Designing a nanobody against a Burkholderiales N-acetyltransferase

Target, an N-acetyltransferase from Burkholderiales: MEVTDNPQRQQFELRLDGQVAAIAQYRLQGDTIYFTHTEVQPGHEGQGLGSKIAKGALDNVKGRNLQVVAQCEFIAGYIAKHPEYGALLVK

Starting nanobody, numbered sequentially along the chain: DVQLQESGGGLVQAGGSLRLSCAASGSILSFLIKGWWRQAPGKEREFVARISISGNTELADSVKGRFTISIDSAENTLALQMNRLKPEDTAVYYCFAIDEHLYWGQGTQVTVSS

This is the structural model for those sequences.
């Protein structure tokens, strides 16, 4: 399972068996990434994919030294459970 | 800026109950996520519970069935009802809230004696 950035669609994607199973949509402005919507695709619910896409997206953002604005509950909820990512939130 | 202030901590016997409250300087309802963390001496902070702007809740496995998170909109407070307390629940409890920023309270001590 791999989380990859798709800048043409402005979203992170998690693929399962070659198919996109979860996405984390964003808008990038300068050094700030705004996470706007996260979803697990139909038929893939109940497998922890929301947590996996959130982790993969935030790890990618951390490696790029971007600041985060969490505009969706998935990303904000993940940060609530993993406060080590709180340092990424815009001050 | 947003300020969070916890209250309701104290000393309680094992098996007892305690209710924590968190007052916010702004509207508690407006945060995407708000909740509670705790930190016992010598341990890392541990997630306890959260409630989202849409009303969805999540509790840590260690407290499910014993703790309840809620919002009192009339009092503009976030609450944590803690039942069947165990010595392992002894910690400083912190209120947190997330919108575009992460806010923490100063913490309130909960001590559960055997």
């Amino acid at each position: 399972m791999e989380v990859t950035d798709n800048p043409q669609r402005q979203q992170f994607e998690l693929r399962l068996d070659g198919q996109v199973a979860a996405i984390a949509q964003y808008r990038l402005q300068g050094d700030t990434i705004y996470f706007t919507h996260t979803e697990v695709q139909p038929g893939h619910e109940g497998q922890g994919l929301g947590s996996k896409i959130a982790k993969g997206a935030l790890d990618n953002v951390k490696g790029r030294n971007l600041q985060v604005v969490a505009q969706c509950e998935f990303i904000a909820g993940y940060i609530a459970k993993h406060p080590e990512y709180g340092a990424l939130l815009v001050k | 800026d947003v300020q969070l202030q916890e209250s309701g901590g104290g000393l309680v016997q094992a098996g007892g109950s305690l209710r924590l409250s968190c007052a916010a300087s702004g509207s508690i309802l407006s945060f995407l996520i708000k909740g509670w963390w705790r930190q016992a001496p010598g341990k890392e902070r541990e997630f306890v519970a959260r409630i989202s702007i849409s009303g969805n809740t999540e509790l840590a496995d260690s407290v499910k069935g014993r703790f309840t998170i809620s919002i009192d909109s009339a009092e503009n407070t976030l609450a944590l009802q803690m039942n069947r307390l165990k010595p392992e629940d002894t910690a400083v409890y912190y209120c947190f809230a997330i919108d575009e920023h992460l806010y923490w309270g100063q913490g309130t001590q909960v001590t559960v004696s055997s």

Every structure here, and every gain, loss or lack of change in binding, is a computed estimate rather than a measurement.

1. What is the net effect on binding when the starting design is given R50K+S52R? A net loss is predicted. In the binder's CDR2, R50 hydrogen-bonds to the backbone of target G77, and S52 to target E73. The variant cannot be placed reliably on the target. Lysine may not reproduce arginine's bond, or arginine may crowd the serine's space, but the two effects cannot be separated.

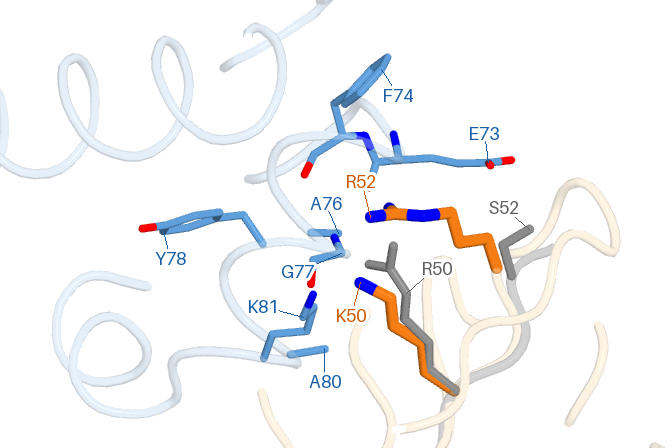
R50K+S52R laid onto the earlier pose near target E73 and G77, with old side chains gray, new ones orange and target residues blue. Here and below, any dashes link polar atoms that lie close in one sampled model; some don't hold up in repeat predictions, and the text doesn't count them.

2. After L32V+E100R, does the binder attach better than before? Yes, it is predicted to attach far better. In CDR1, V32 keeps leucine's contact with target A76 and exchanges Q71 for E73. In CDR3, position 100 moves from target V69 to V90, while binder L102 gains contact with target P83. Losing an acid near the target's hydrophobic residues may help, though neither mutation can be credited alone. This variant becomes the current lead.

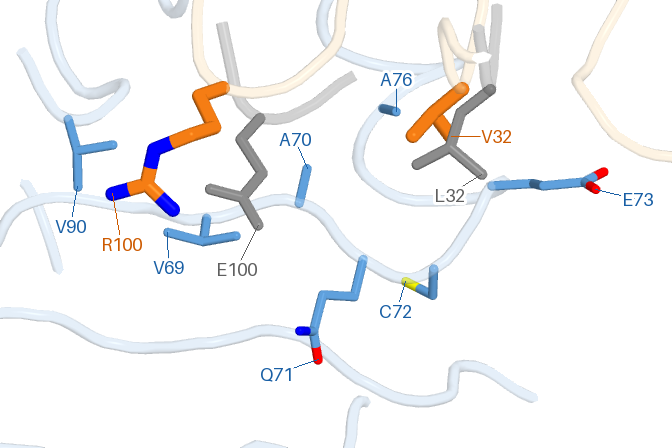
L32V+E100R beside target V69, Q71, E73, A76 and V90.

3. True or false: does E58A weaken binding? True, the predicted weakening is large. E58 in CDR2 lies against target K81 and forms a salt bridge with it. Alanine makes no lasting contact, and binder R50 also loses its hold on target G77. The charge pair appears to anchor this side of the interface.

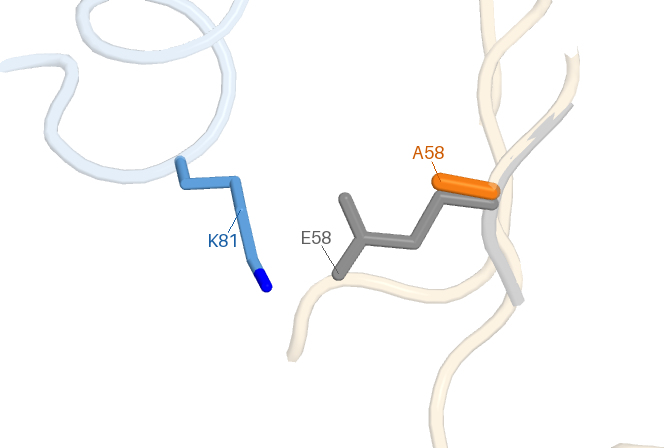
E58A beside target K81.

4. Will I53V+E58L let the binder engage the target more strongly? No, far less strongly, by prediction. V53 in CDR2 rests on target E73 as isoleucine does. L58 still touches target K81 but cannot pair with its charge. Binder H101 gains contact with target V90, while R50 again leaves G77. Alongside E58A, this suggests that position 58 needs the charge, although I53V may contribute.

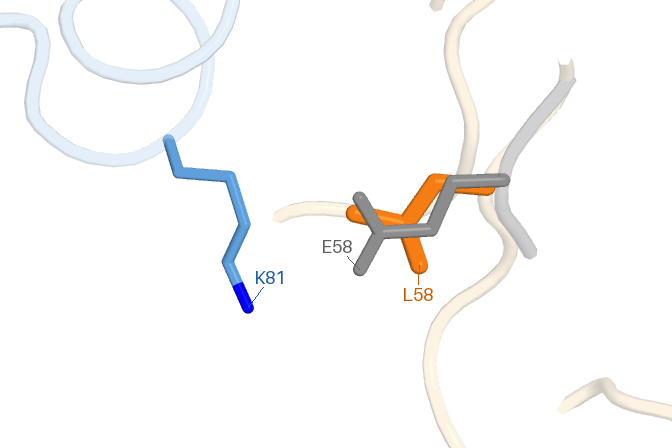
E58L beside target K81.

5. Following S52Y+L102W, how does the binder compare with the current lead? It is predicted to bind far worse. In the lead, S52 hydrogen-bonds to target E73 and L102 sits against target P83. With large aromatic rings at both positions, no dependable binding arrangement emerges. Crowding is plausible, but it could arise at either site.

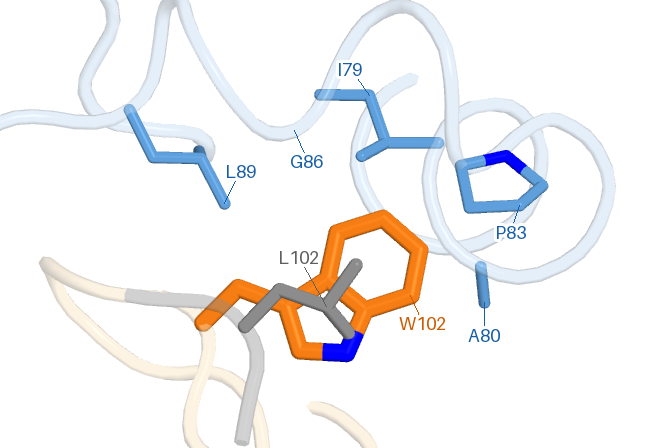
L102W near target I79, A80, P83, G86 and L89.

6. How, does S52E+F96Y change binding? It sharply erodes predicted binding. Glutamate replaces the serine bonded to target E73, which could bring like charges together. Tyrosine adds a polar hydroxyl to the CDR3 ring that covers target A80. Either could be costly, and the modelled complex is too uncertain to show new contacts.

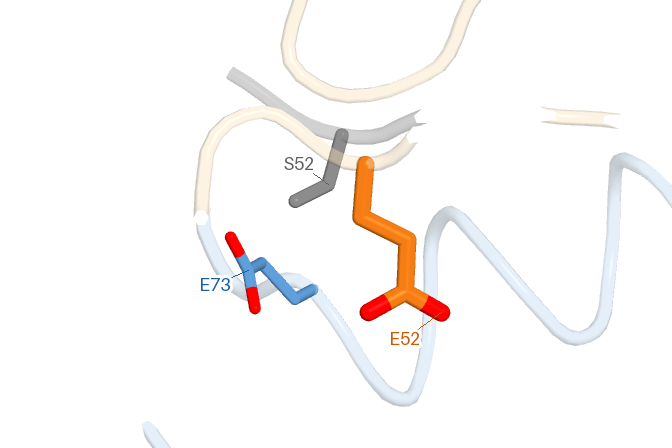
S52E beside target E73.

7. What is the net effect of I53K on the current lead's binding? A net gain is predicted. I53 lies against target E73, whereas lysine only grazes it. A positive charge near this acid may be favorable, but no salt bridge appears, so the contacts do not explain the gain. I53K is carried forward.

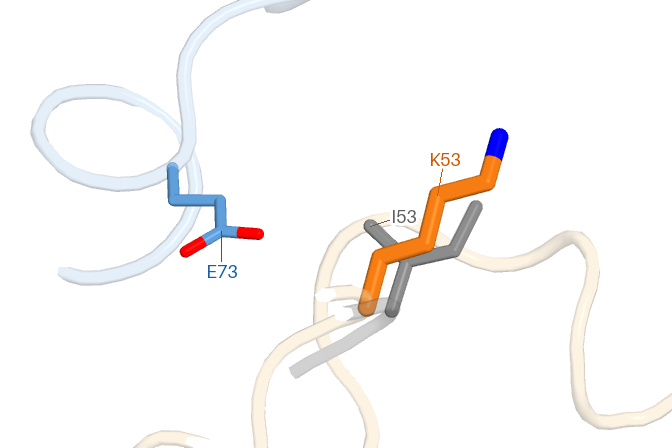
I53K beside target E73.

8. Does the binder attach better after S54M? No, it is expected to attach less well. S54 in CDR2 hydrogen-bonds to target E73 through both its backbone and its side chain. Methionine keeps the backbone bond but offers only packing in place of the other, probably a poor exchange beside a carboxylate.

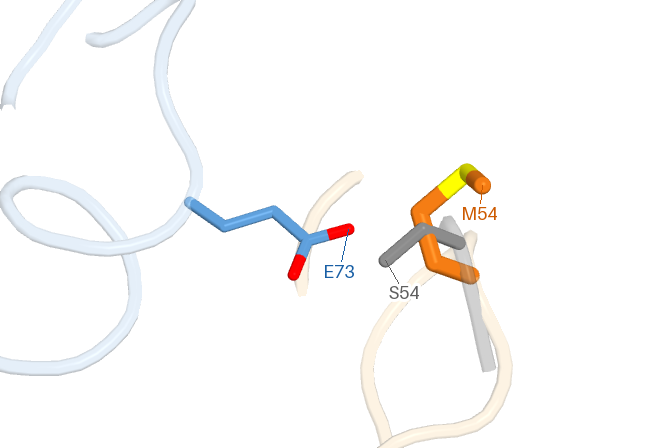
S54M beside target E73.

9. True or false: does L29E+H101S make a weaker binder? False, predicted binding barely shifts. Position 29 in CDR1 has no lasting target contact with either side chain. In CDR3, S101 keeps histidine's hydrogen bond to the backbone of target V90 but gives up packing on V90 and K91. That packing seems dispensable, and the lead is unchanged.

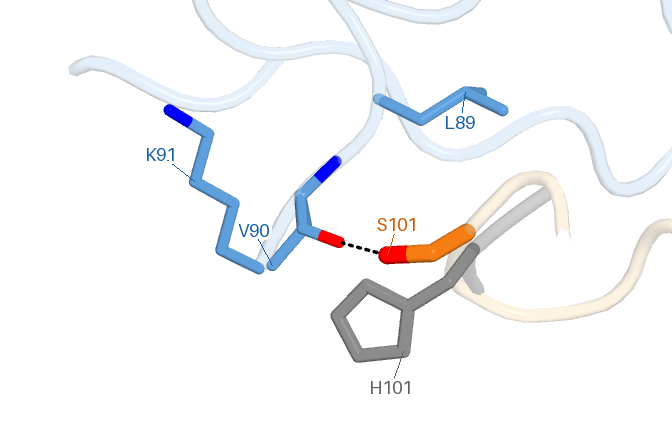
H101S beside target L89, V90 and K91.

10. Will I33V+H101G let the binder engage more strongly? Yes, more strongly, according to the prediction. V33 in CDR1 preserves isoleucine's contacts with target A76 and G77. G101 gives up the bond to target V90 and only brushes L89 and V90, while binder L102 now reaches target G86. Glycine may let CDR3 settle differently, though the gain belongs to the pair. Both mutations join the current lead.

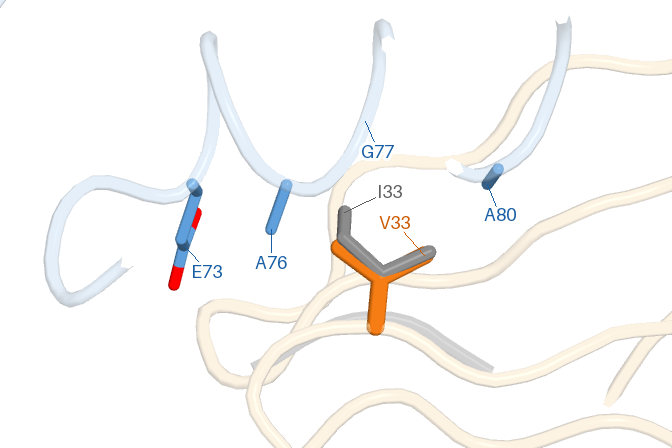
I33V near target E73, A76, G77 and A80.

11. Following L102F, how does binding compare with the current lead's? It is predicted to be comparable. L102 contacts target P83 and G86, and the larger phenylalanine adds I79 and A80. Covering more of this nonpolar surface brings no evident benefit, so leucine stays.

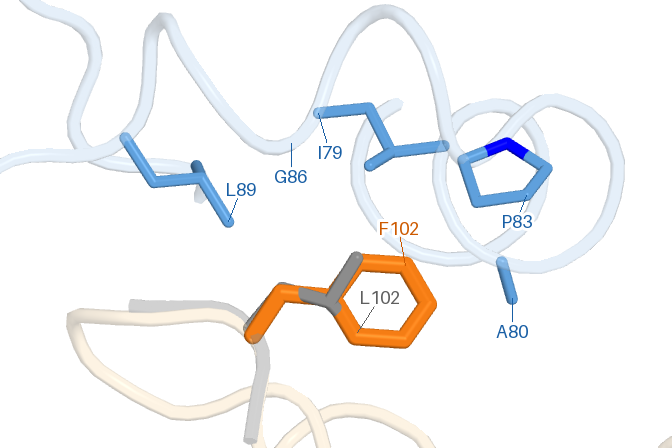
L102F near target I79, A80, P83, G86 and L89.

12. How does N56G+L102F change binding? It leaves predicted binding about as it is. N56 in CDR2 only skims target E73, and glycine loses that touch. F102 again spreads beyond target P83 and G86, this time to I79, A80 and L89. Since L102F alone is neutral, the asparagine seems to contribute little. Neither mutation is kept.

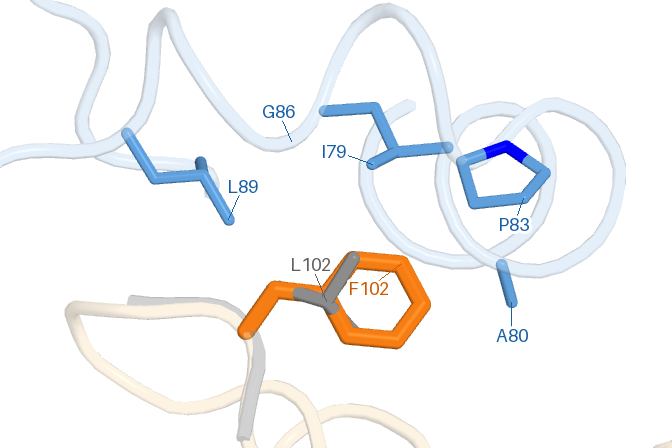
L102F with target I79, A80, P83, G86 and L89 around it.

13. What is the net effect of F96Y+G101L on binding? A large net loss is predicted. In the lead, F96 covers target A80 and G101 lightly touches target L89 and V90. The variant has no reliable modelled position. F96Y has now featured in two such results, which casts suspicion on its hydroxyl, but leucine could also disturb the loop.

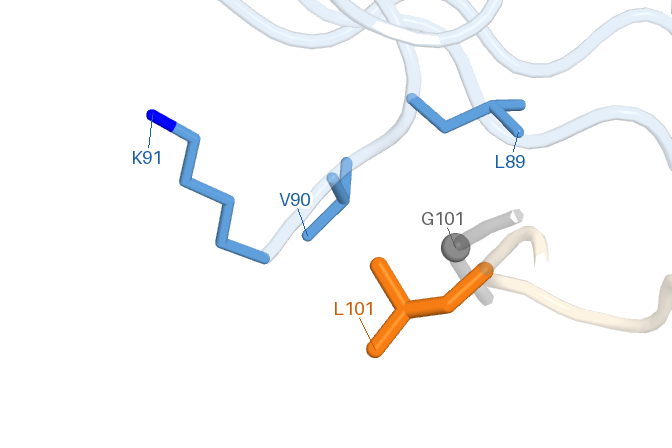
G101L near target L89, V90 and K91.

14. Does the binder attach better after V32Y+I98N? No, it is predicted to attach far less well. In the lead, V32 fits against target E73 and A76, and I98 in CDR3 covers target A76, I79 and A80. The variant yields no trustworthy complex. Tyrosine may be too large, and polar asparagine may suit that hydrophobic patch poorly; their shares are unknown.

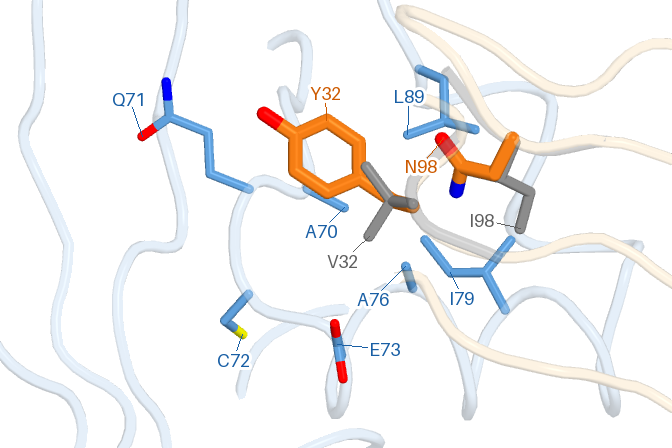
V32Y+I98N laid onto the earlier pose near target E73, A76 and I79.

15. True or false: does G101W weaken binding? True, and by a wide predicted margin. Where glycine scarcely meets the target, tryptophan presses against target L89 and K91, but binder L102 loses target G86. The bulky ring probably displaces its stretch of CDR3, costing more than the added contacts return.

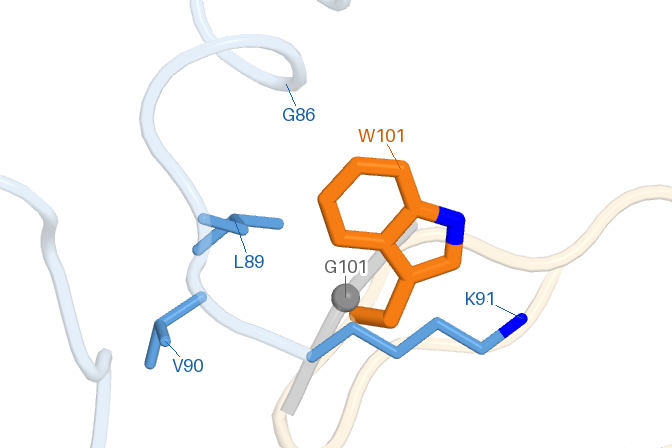
G101W near target G86, L89, V90 and K91.

16. Will F96S let the binder engage more strongly? No, the prediction is for much weaker binding. Phenylalanine rests on target A80, while serine has no steady contact. Framework residue W37 picks up contact with A80 but evidently cannot compensate. Removing the ring probably leaves a gap in the hydrophobic center of the interface.

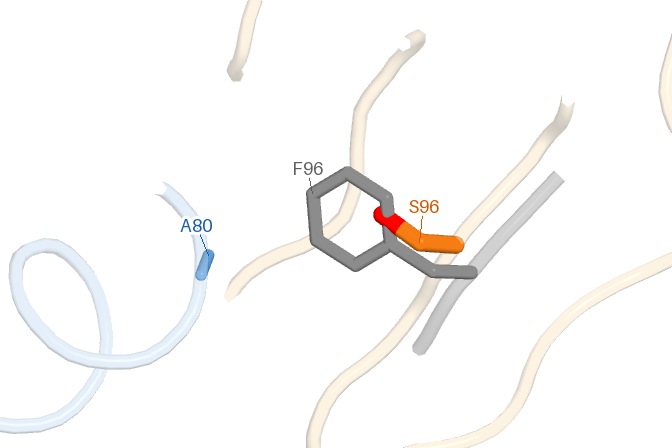
F96S beside target A80.

17. Following R100L, how does the binder compare with the current lead? It is predicted to bind better. Arginine contacts only target V90. Leucine nestles against V69, V90 and K91, and its backbone hydrogen-bonds with those of V90 and K91. A nonpolar side chain likely suits the two valines and lets the main chains pair. R100L enters the lead.

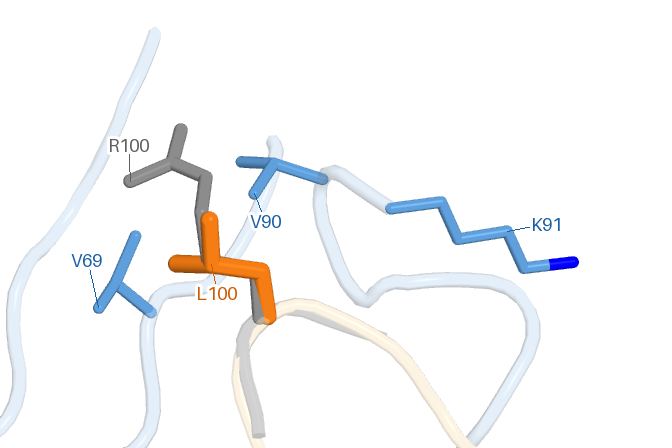
R100L beside target V69, V90 and K91.

18. How does R50Q change binding? It leaves computed binding much the same. Glutamine loses arginine's hydrogen bond to the backbone of target G77 and only lightly touches G77, A80 and K81. That bond therefore seems optional here, suggesting that the earlier losses at binder position 58 owe more to the missing salt bridge. R50 is retained.

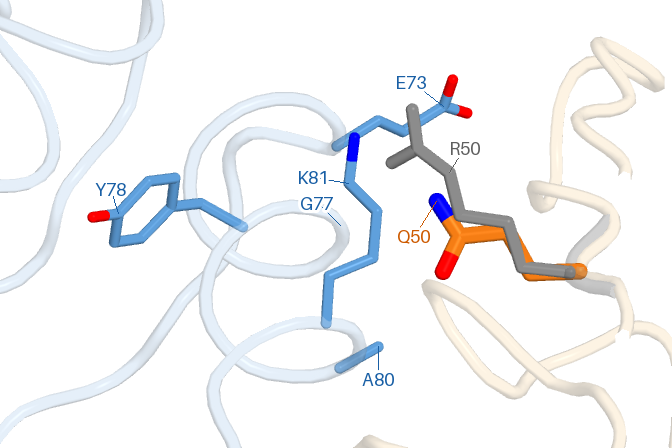
R50Q near target G77, A80 and K81.

19. What is the net effect of L102M on binding? No net effect is predicted. Methionine keeps leucine's contact with target P83 but loses G86. As with phenylalanine, another hydrophobic side chain appears to serve about equally well, and leucine remains.

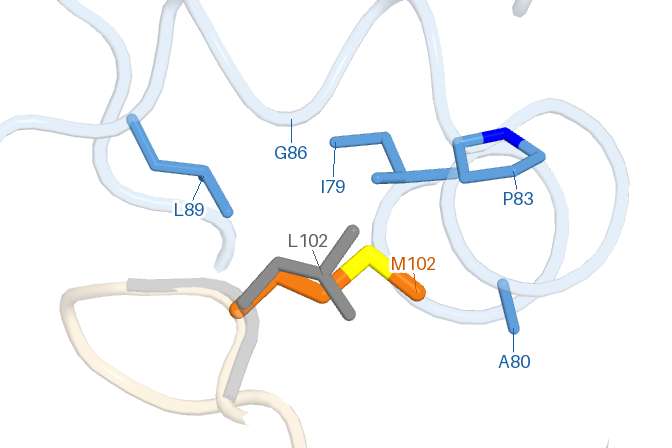
L102M near target I79, A80, P83, G86 and L89.

The best design overall comes from variant 17. It carries L32V+I33V+I53K+E100L+H101G relative to the start and is predicted to bind far better, with a confidently modelled interface.

Final nanobody: DVQLQESGGGLVQAGGSLRLSCAASGSILSFVVKGWWRQAPGKEREFVARISKSGNTELADSVKGRFTISIDSAENTLALQMNRLKPEDTAVYYCFAIDLGLYWGQGTQVTVSS

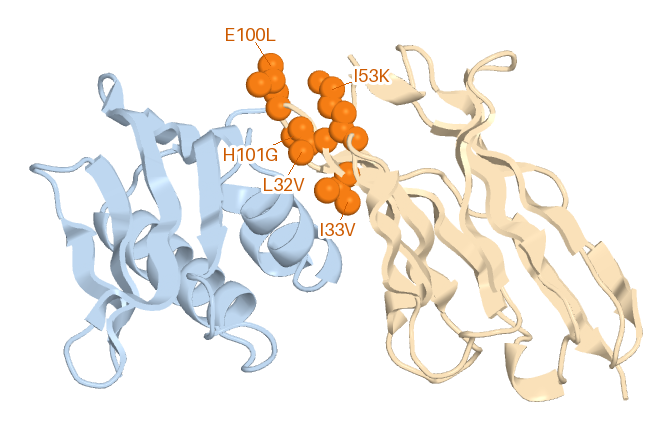
The whole final complex, with the target pale blue, the binder pale orange and side chains that differ from the start as orange spheres.

The predictions favor hydrophobic cover for the target's helical face at A76, G77, I79 and A80, supplied by binder V32, V33, F96 and I98. Polar partners belong on either side. Target K81 wants the negative charge of binder E58, and is also flanked by framework W37 and F47. Target E73 is best served by the small hydrogen-bonding S52 and S54, with lysine favored over isoleucine at binder position 53.

Near the end of the target chain, the predictions favor leucine at binder position 100, against target V69, V90 and K91, followed by a small residue such as glycine at 101. Leucine, phenylalanine and methionine at 102 all suit target P83, and binder positions 29, 50 and 56 show some tolerance.

The clearest things to avoid are removing the acid at 58, replacing the ring at 96 with serine, trading the hydroxyl at 54 for methionine and putting tryptophan at 101. Larger residues at 32 and 52, tyrosine at 96 and asparagine at 98 are also suspect, though each is seen only alongside another mutation.